# A helical minibinder against ribosomal protein uL24

We began with a 75-residue minibinder that laid its first and third helices against uL24, a protein of the large bacterial ribosomal subunit.

Target sequence: MAGKAKIRKDDLVAVTIGKERGKTGKVLRVYPDKGRAIVEKLNFQKRHVRKGHPMAQQGGVIEREAPIPLTNLRLICPKCQEKMRPRFQALESGTRVRVCRKCGEQIG

Starting binder: SERFEDIIEAVPDRIELAINAFRRREGKSAADRRAFEARIREFRNRARALIKAGDYDGLERLHEEIDAFHDAIVQ

Backbone model:
């Protein structure tokens, strides 16, 4: 069940739950074990970092994208641009591709 | 509504992700398994009641609670 609704790096997604609801962005990274993803320019959180940190040489507070639960996200089909939950279709042995439920096109 | 439909789909999916994480955990005792199963049953019962009540805010809080529960499993 969980493996059938996979969101992958570079997918365009919409946030469907929480403060970021209605926003969209590109998936930069997926943490499958934690069930979370980092989405570009979404869910910024402030971090206190010590002096010498690569993003803030003097230390202090920086902002960066924090992981969002995958279940807060919905895939946007690159073909029809609809927010939807994909279905899976087996191609060759062992290869599964995602298919848009709205337009029927393969997503990858 | 679309907002309500989104959350009623998300909560069962969130529970399933936690179940998959627990299955992957090593060194589980029988007591660990019973406690986990009882907690999942509680989550499912609460979700059903909240859906019946149309309680969006309650479902959102439950979703967050399950998310925190999942984090504890993978720690």
């Amino acid at each position: 069940m969980a493996g059938k609704a996979k969101i992958r790096k570079d997918d365009l997604v919409a946030v469907t739950i929480g403060k970021e609801r209605g926003k969209t962005g590109k998936v930069l990274r997926v943490y499958p074990d934690k069930g979370r993803a980092i989405v570009e320019k979404l869910n910024f959180q402030k971090r206190h970092v010590r002096k010498g940190h690569p993003m803030a040489q003097q230390g202090g507070v920086i902002e960066r994208e924090a992981p969002i639960p995958l279940t807060n996200l919905r895939l946007i089909c690159p073909k029809c641009q609809e927010k939807m939950r994909p279905r899976f279709q087996a191609l060759e042995s062992g290869t599964r591709v995602r298919v848009c439920r709205k337009c029927g096109e393969q997503i990858g | 509504s679309e907002r309500f439909e989104d959350i009623i789909e998300a909560v069962p999916d969130r529970i399933e992700l936690a179940i998959n994480a627990f299955r992957r955990r090593e060194g589980k005792s029988a007591a660990d398994r019973r406690a986990f199963e009882a907690r999942i049953r509680e989550f499912r019962n609460r979700a059903r009641a909240l859906i019946k009540a149309g309680d969006y805010d309650g479902l959102e809080r439950l979703h967050e609670e399950i998310d925190a529960f999942h984090d504890a499993i993978v720690q």

On helix 1, the binder's E2, D6, E9 and D13 formed salt bridges with a basic patch of the target comprising R21, R74, K83 and R85. Helix 3 ran from the target's G18, past T71, to D33, K34 and R36.

All structures and binding changes here were computed, and none was measured at the bench. Each design was built on the current lead and compared with it. Substitutions always refer to the binder.

## E16W

We first replaced E16, a helix 1 glutamate that had no stable contact with the target. The result was a predicted loss, and the complex could no longer be placed reliably. The contacts did not explain why, since there had been no steady interaction to break.

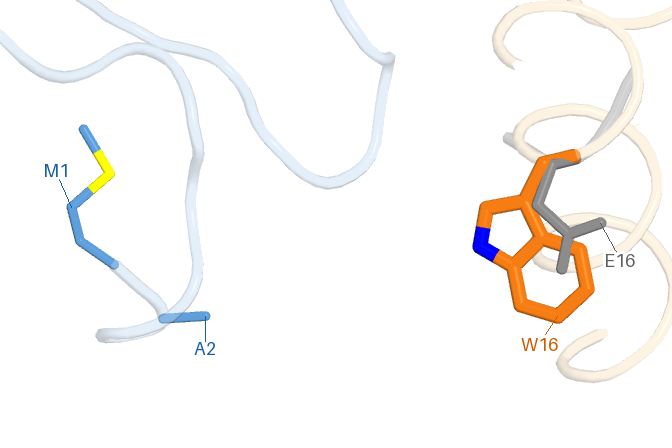
E16W near target M1 and A2, with the old side chain in gray, the new one in orange and target residues in blue. Here and below, any dashes link polar atoms that lie close in one sampled model; the text follows the consensus of the predictions, so the two can differ.

## A10Y

A10, also on helix 1, rested against the target's T71. Tyrosine here was computed to be strongly unfavorable, and no dependable binding arrangement emerged. Alanine can sit where a helix comes very close to its partner, so the ring probably needed more room than was available.

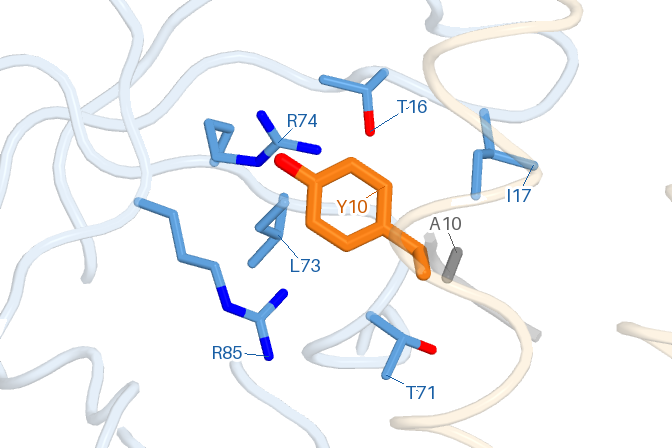
A10Y laid onto the earlier design's pose, with target T16, I17, T71, L73, R74 and R85.

## E2A/H70N

These substitutions lay at opposite ends of the interface. E2 paired with the target's K83, while H70 touched target K34 and hydrogen-bonded to the backbone of D33. Together they brought a large predicted loss and left the binder's position uncertain. Removing either the charge or the ring could have been responsible.

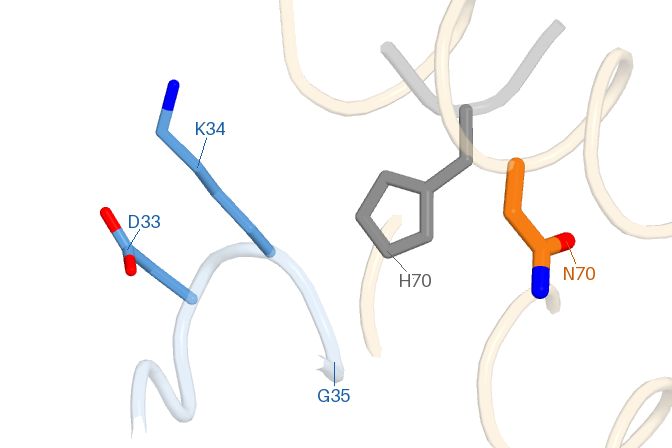
H70N beside target D33, K34 and G35.

## H63W

On helix 3, H63 made a hydrogen bond to the target's T71. Exchanging it for tryptophan was computed to be highly unfavorable, with no trustworthy model of the complex. The larger ring may have been unable to reproduce histidine's fit and polar contact.

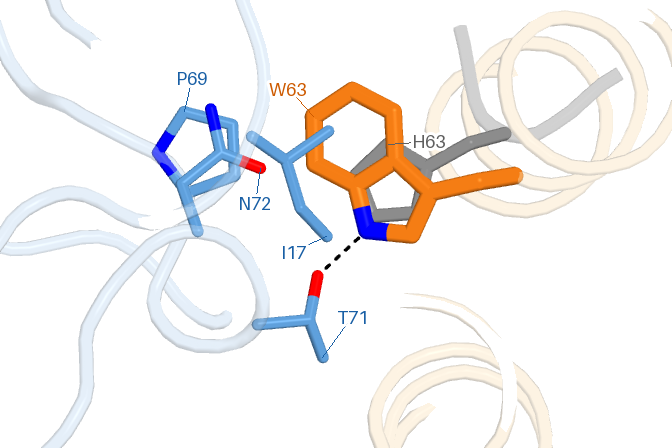
H63W among target I17, P69, T71 and N72.

## R14Q/H70F

R14 lay against the target's T71, and H70 still met target D33 and K34. This pair produced a predicted gain and became the current lead.

Q14 stayed against T71, while F70 gave up the backbone hydrogen bond and lay across target K34 and G35. The binder's H63 also lost its hydrogen bond to T71 and picked up contact with target I17. Phenylalanine plausibly suited the flat surface beside a glycine, and removing arginine may have eased repulsion from a basic target. We could not divide the credit between them.

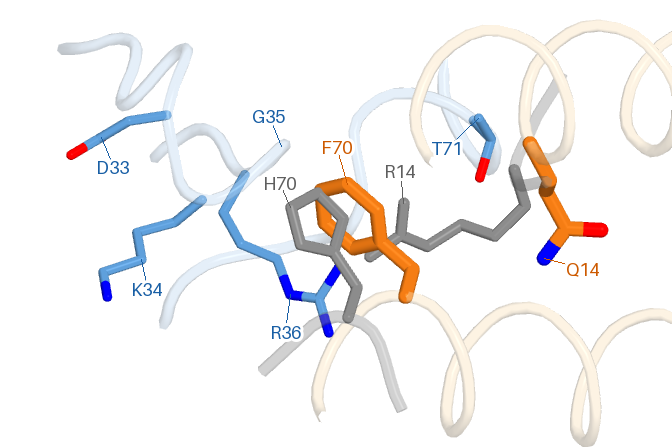
H70F and R14Q with target D33, K34, G35, R36 and T71.

## R3E/Q14M/F70H

In the new lead, R3 touched the target's R21, Q14 touched T71, and F70 covered K34 and G35. Changing all three gave a large predicted loss, without a reliable placement. The return to histidine may have sacrificed useful nonpolar contact, though either helix 1 substitution could also have contributed.

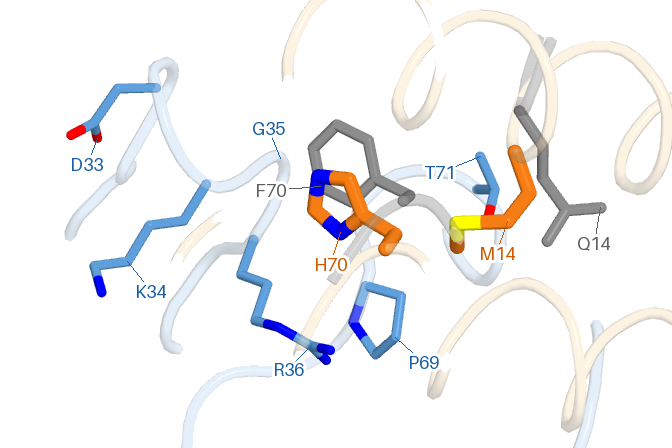
F70H and Q14M with target D33, K34, G35, R36, P69 and T71.

## E9D/A10L/F70Y

Here E9 had been bridging to the target's R74, A10 grazed target I17 and T71, and F70 sat on K34 and G35. The combination was computed to be very unfavorable, and its docking was unresolved. Leucine may have crowded position 10, as we suspected for tyrosine, but the shorter acid and the added hydroxyl were also candidates.

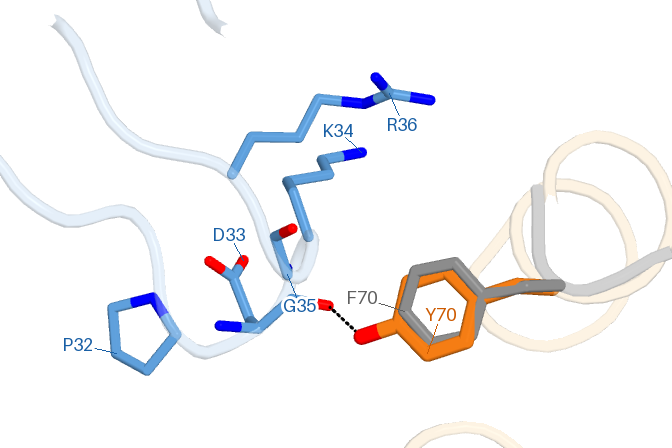
F70Y beside target P32, D33, K34, G35 and R36.

## I7Q/F70Y

I7 made nonpolar contact with the target's I17, and F70 with target K34 and G35. Making both more polar led to a large predicted loss and no credible binding geometry. Burying polar groups without partners is costly, which may apply here. Tyrosine 70 had now appeared in two unfavorable designs, although never alone.

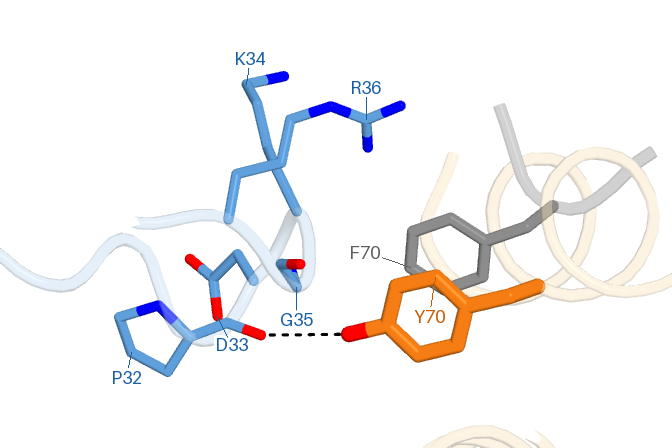
F70Y with the target segment from P32 to R36.

## E9D/E60D

This design shortened two glutamates: E9, which paired with the target's R74, and E60, which had no persistent target contact in this lead. Although the charge was unchanged, the predicted loss was large and the binder's placement became unreliable. Aspartate has less reach and is less favorable in helices, and either property might have mattered.

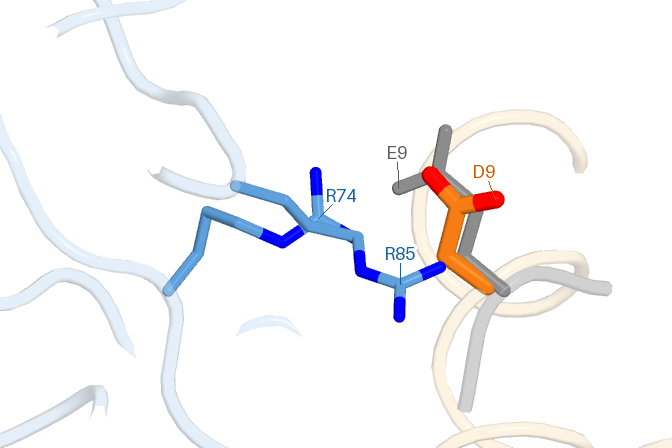
E9D near target R74 and R85.

## R3E/I7A/P12E

All three positions lay on helix 1. R3 sat against the target's R21, I7 against target I17, and P12 had no regular contact. The design was computed to be favorable and took over as the current lead.

E3 now formed a salt bridge with R21, replacing like charges with opposite ones. A7 only brushed I17, but the binder's A10 settled onto that residue. Binder D13 gained contact with target T71 and Q14 hydrogen-bonded to it, while H63 lost a hydrogen bond to target N72.

E12 still made no lasting contact, though removing a proline may have steadied the helix. None of these effects was isolated. R3E had also appeared in an unfavorable design, so its companions evidently mattered.

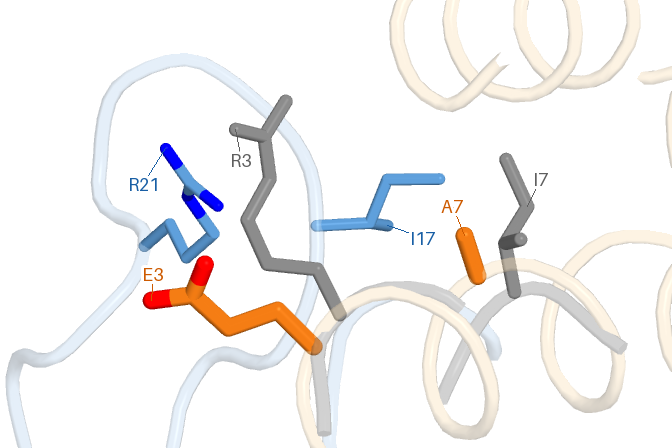
R3E and I7A with target I17 and R21.

## D67I

D67, on helix 3, formed a salt bridge with the target's R36 and touched target P69. Isoleucine here gave a large predicted gain, and this design became the current lead.

I67 lost the salt bridge but kept the contact with P69, and the binder's E3 came to rest against target R21. Because the substitution came alone, we could credit it directly. A hydrocarbon side chain probably suited the proline ring better than a carboxylate, which is costly to strip of water. Meanwhile, binder D71 still offered R36 a partner.

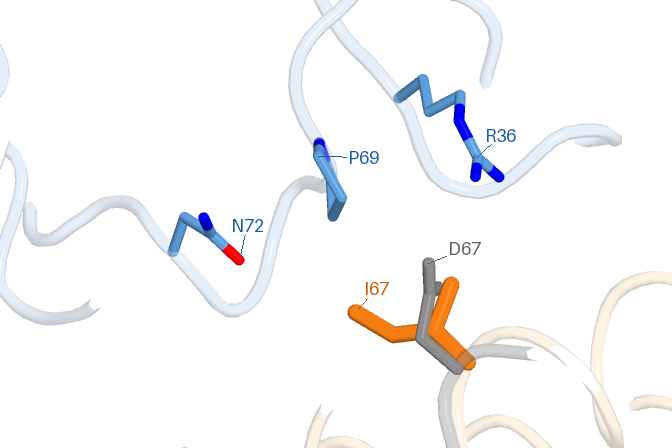
D67I with target R36, P69 and N72.

## L17Q/V74I

The binder's L17 lay against target T71, and its V74 just reached target D33. Replacing both left predicted binding essentially unchanged, so we kept the lead.

Q17 eased away from T71, while I74 met target K34. Binder A7 gained contact with target I17, and binder Y56 and E60 made new contacts with target G18. These shifts may have offset one another, or simply mattered little.

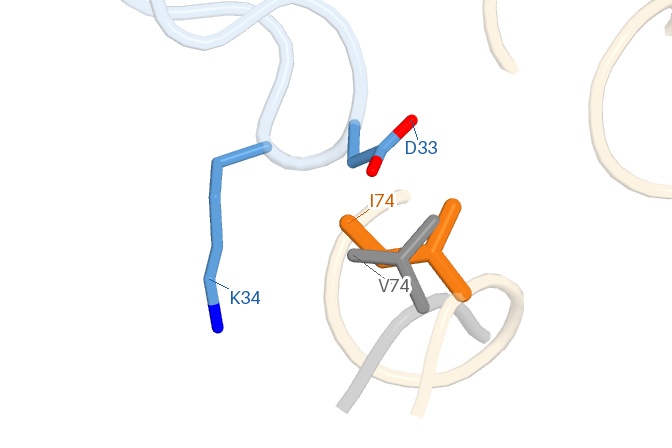
V74I beside target D33 and K34.

## E3M/E9Q/H63A

In the lead, E3 touched the target's R21 and E9 bridged to R74 and R85. H63 lay against target I17 and was again hydrogen-bonded to T71. This triple substitution was computed to be strongly unfavorable.

M3 kept contact with R21, Q9 touched R85 without either salt bridge, and A63 no longer engaged the target. Losing histidine's central contacts was a plausible cause, though the design also removed two negative charges facing a basic surface.

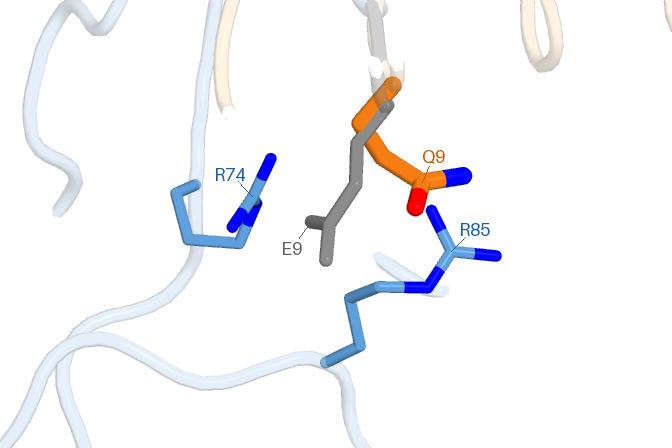
E9Q near target R74 and R85.

## D13V/Y56F

D13 touched the target's T71 and paired with R85. Y56, on helix 3, lay against target R21 and hydrogen-bonded to it. A predicted loss followed.

V13 and F56 remained against T71 and R21 respectively, but both polar interactions disappeared, as did binder L17's contact with T71. Nonpolar contact alone may have been a poor exchange beside these arginines, although we could not say which position mattered more.

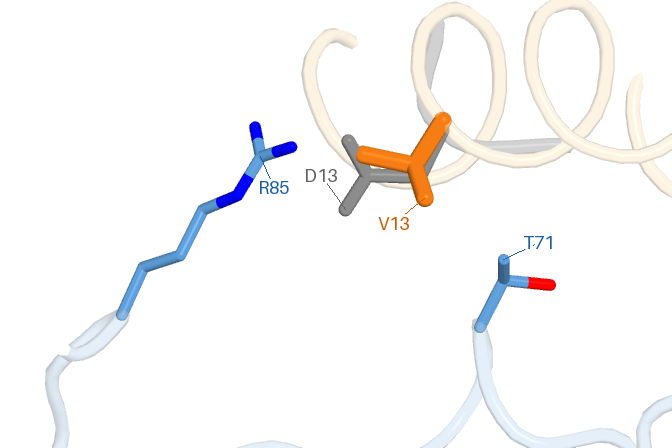
D13V with target T71 and R85.

## E2D/E9W

E2 formed a salt bridge with the target's K83, and E9 with target R74 and R85. The pair was computed to be about neutral, and the lead stayed.

D2 lost its hold on K83, W9 lay against R85, and binder D13 lost contact with target T71. Those salt bridges therefore seemed dispensable in this setting. An aromatic ring can interact well with arginine's flat, charged end, which may have compensated.

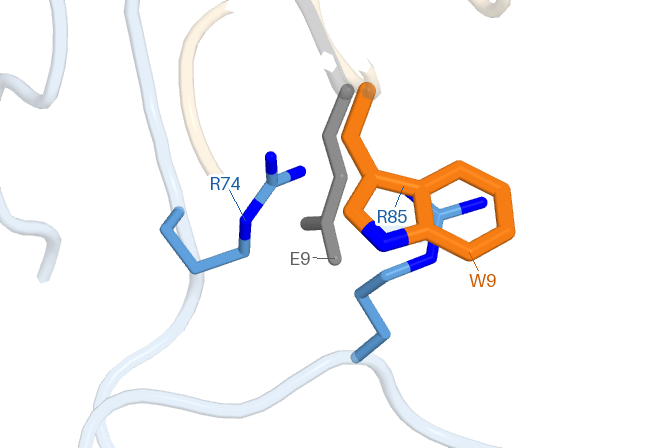
E9W near target R74 and R85.

## E9Q/H63F/D71E

E9 paired with the target's R74 and R85, H63 engaged target I17 and T71, and D71 paired with target R36. Together, the substitutions caused a large predicted loss.

E71 preserved its salt bridge, while Q9 merely touched R85. F63 contacted target I17, T71 and N72, but could not hydrogen-bond. Binder A7 gained contact with I17, and Y56 moved its hydrogen bond from target R21 to the G18 backbone. Binder E60 lost its own bond to G18, and F70 slipped off target G35.

This suggested that phenylalanine 63 had shifted helix 3. However, E9Q accompanied both this substitution and H63A, so histidine's removal could not take all the blame.

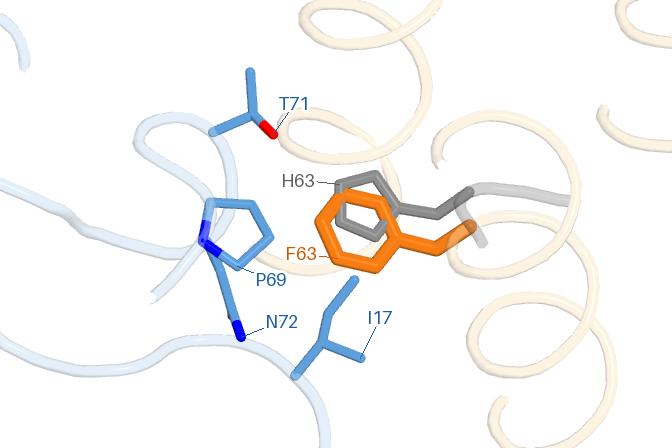
H63F among target I17, P69, T71 and N72.

## E9Y/D13E

Both E9 and D13 paired with the target's R85; E9 also bridged to target R74, and D13 touched T71. We saw no appreciable predicted change and retained the lead.

Y9 lay against both arginines, while E13 kept T71 and formed a salt bridge with target K6 instead of R85. As with tryptophan, a ring at position 9 may have stood in for the charge pairing.

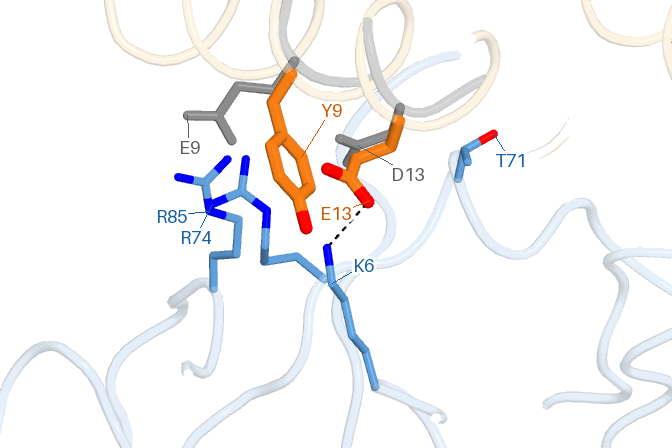
E9Y and D13E with target K6, T71, R74 and R85.

## What the predictions favored

The best design overall carried R3E/I7A/P12E/R14Q/D67I/H70F. It showed a large predicted gain over the start, with a confidently modelled interface.

Final binder: SEEFEDAIEAVEDQIELAINAFRRREGKSAADRRAFEARIREFRNRARALIKAGDYDGLERLHEEIIAFFDAIVQ

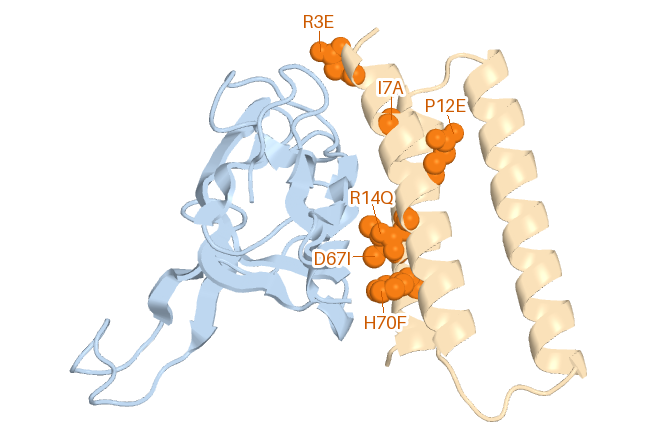
The final complex, with the target in pale blue, the binder in pale orange and side chains that differ from the start as orange spheres.

The predictions favored a largely acidic helix 1 facing the target's R21, R74, K83 and R85, supplied by binder E2, E3, D6, E9 and D13. Individual salt bridges were negotiable: position 9 tolerated aromatic rings, whereas aspartate and glutamine appeared there only in unfavorable combinations.

Near target I17 and T71, they favored a small alanine at binder position 10 and histidine at 63, with Q14 hydrogen-bonding to T71. Along helix 3, the clearest preference was for nonpolar isoleucine at 67 against target P69. The best design also placed F70 over target K34 and G35, and kept polar partners in Y56 for target R21, E60 for the G18 backbone and D71 for R36.

They argued against bulk at binder position 10, tryptophan at 16 and replacing H63. More tentatively, because those substitutions came in groups, they disfavored polar side chains at 70 and stripping the polar groups from 13 and 56 together.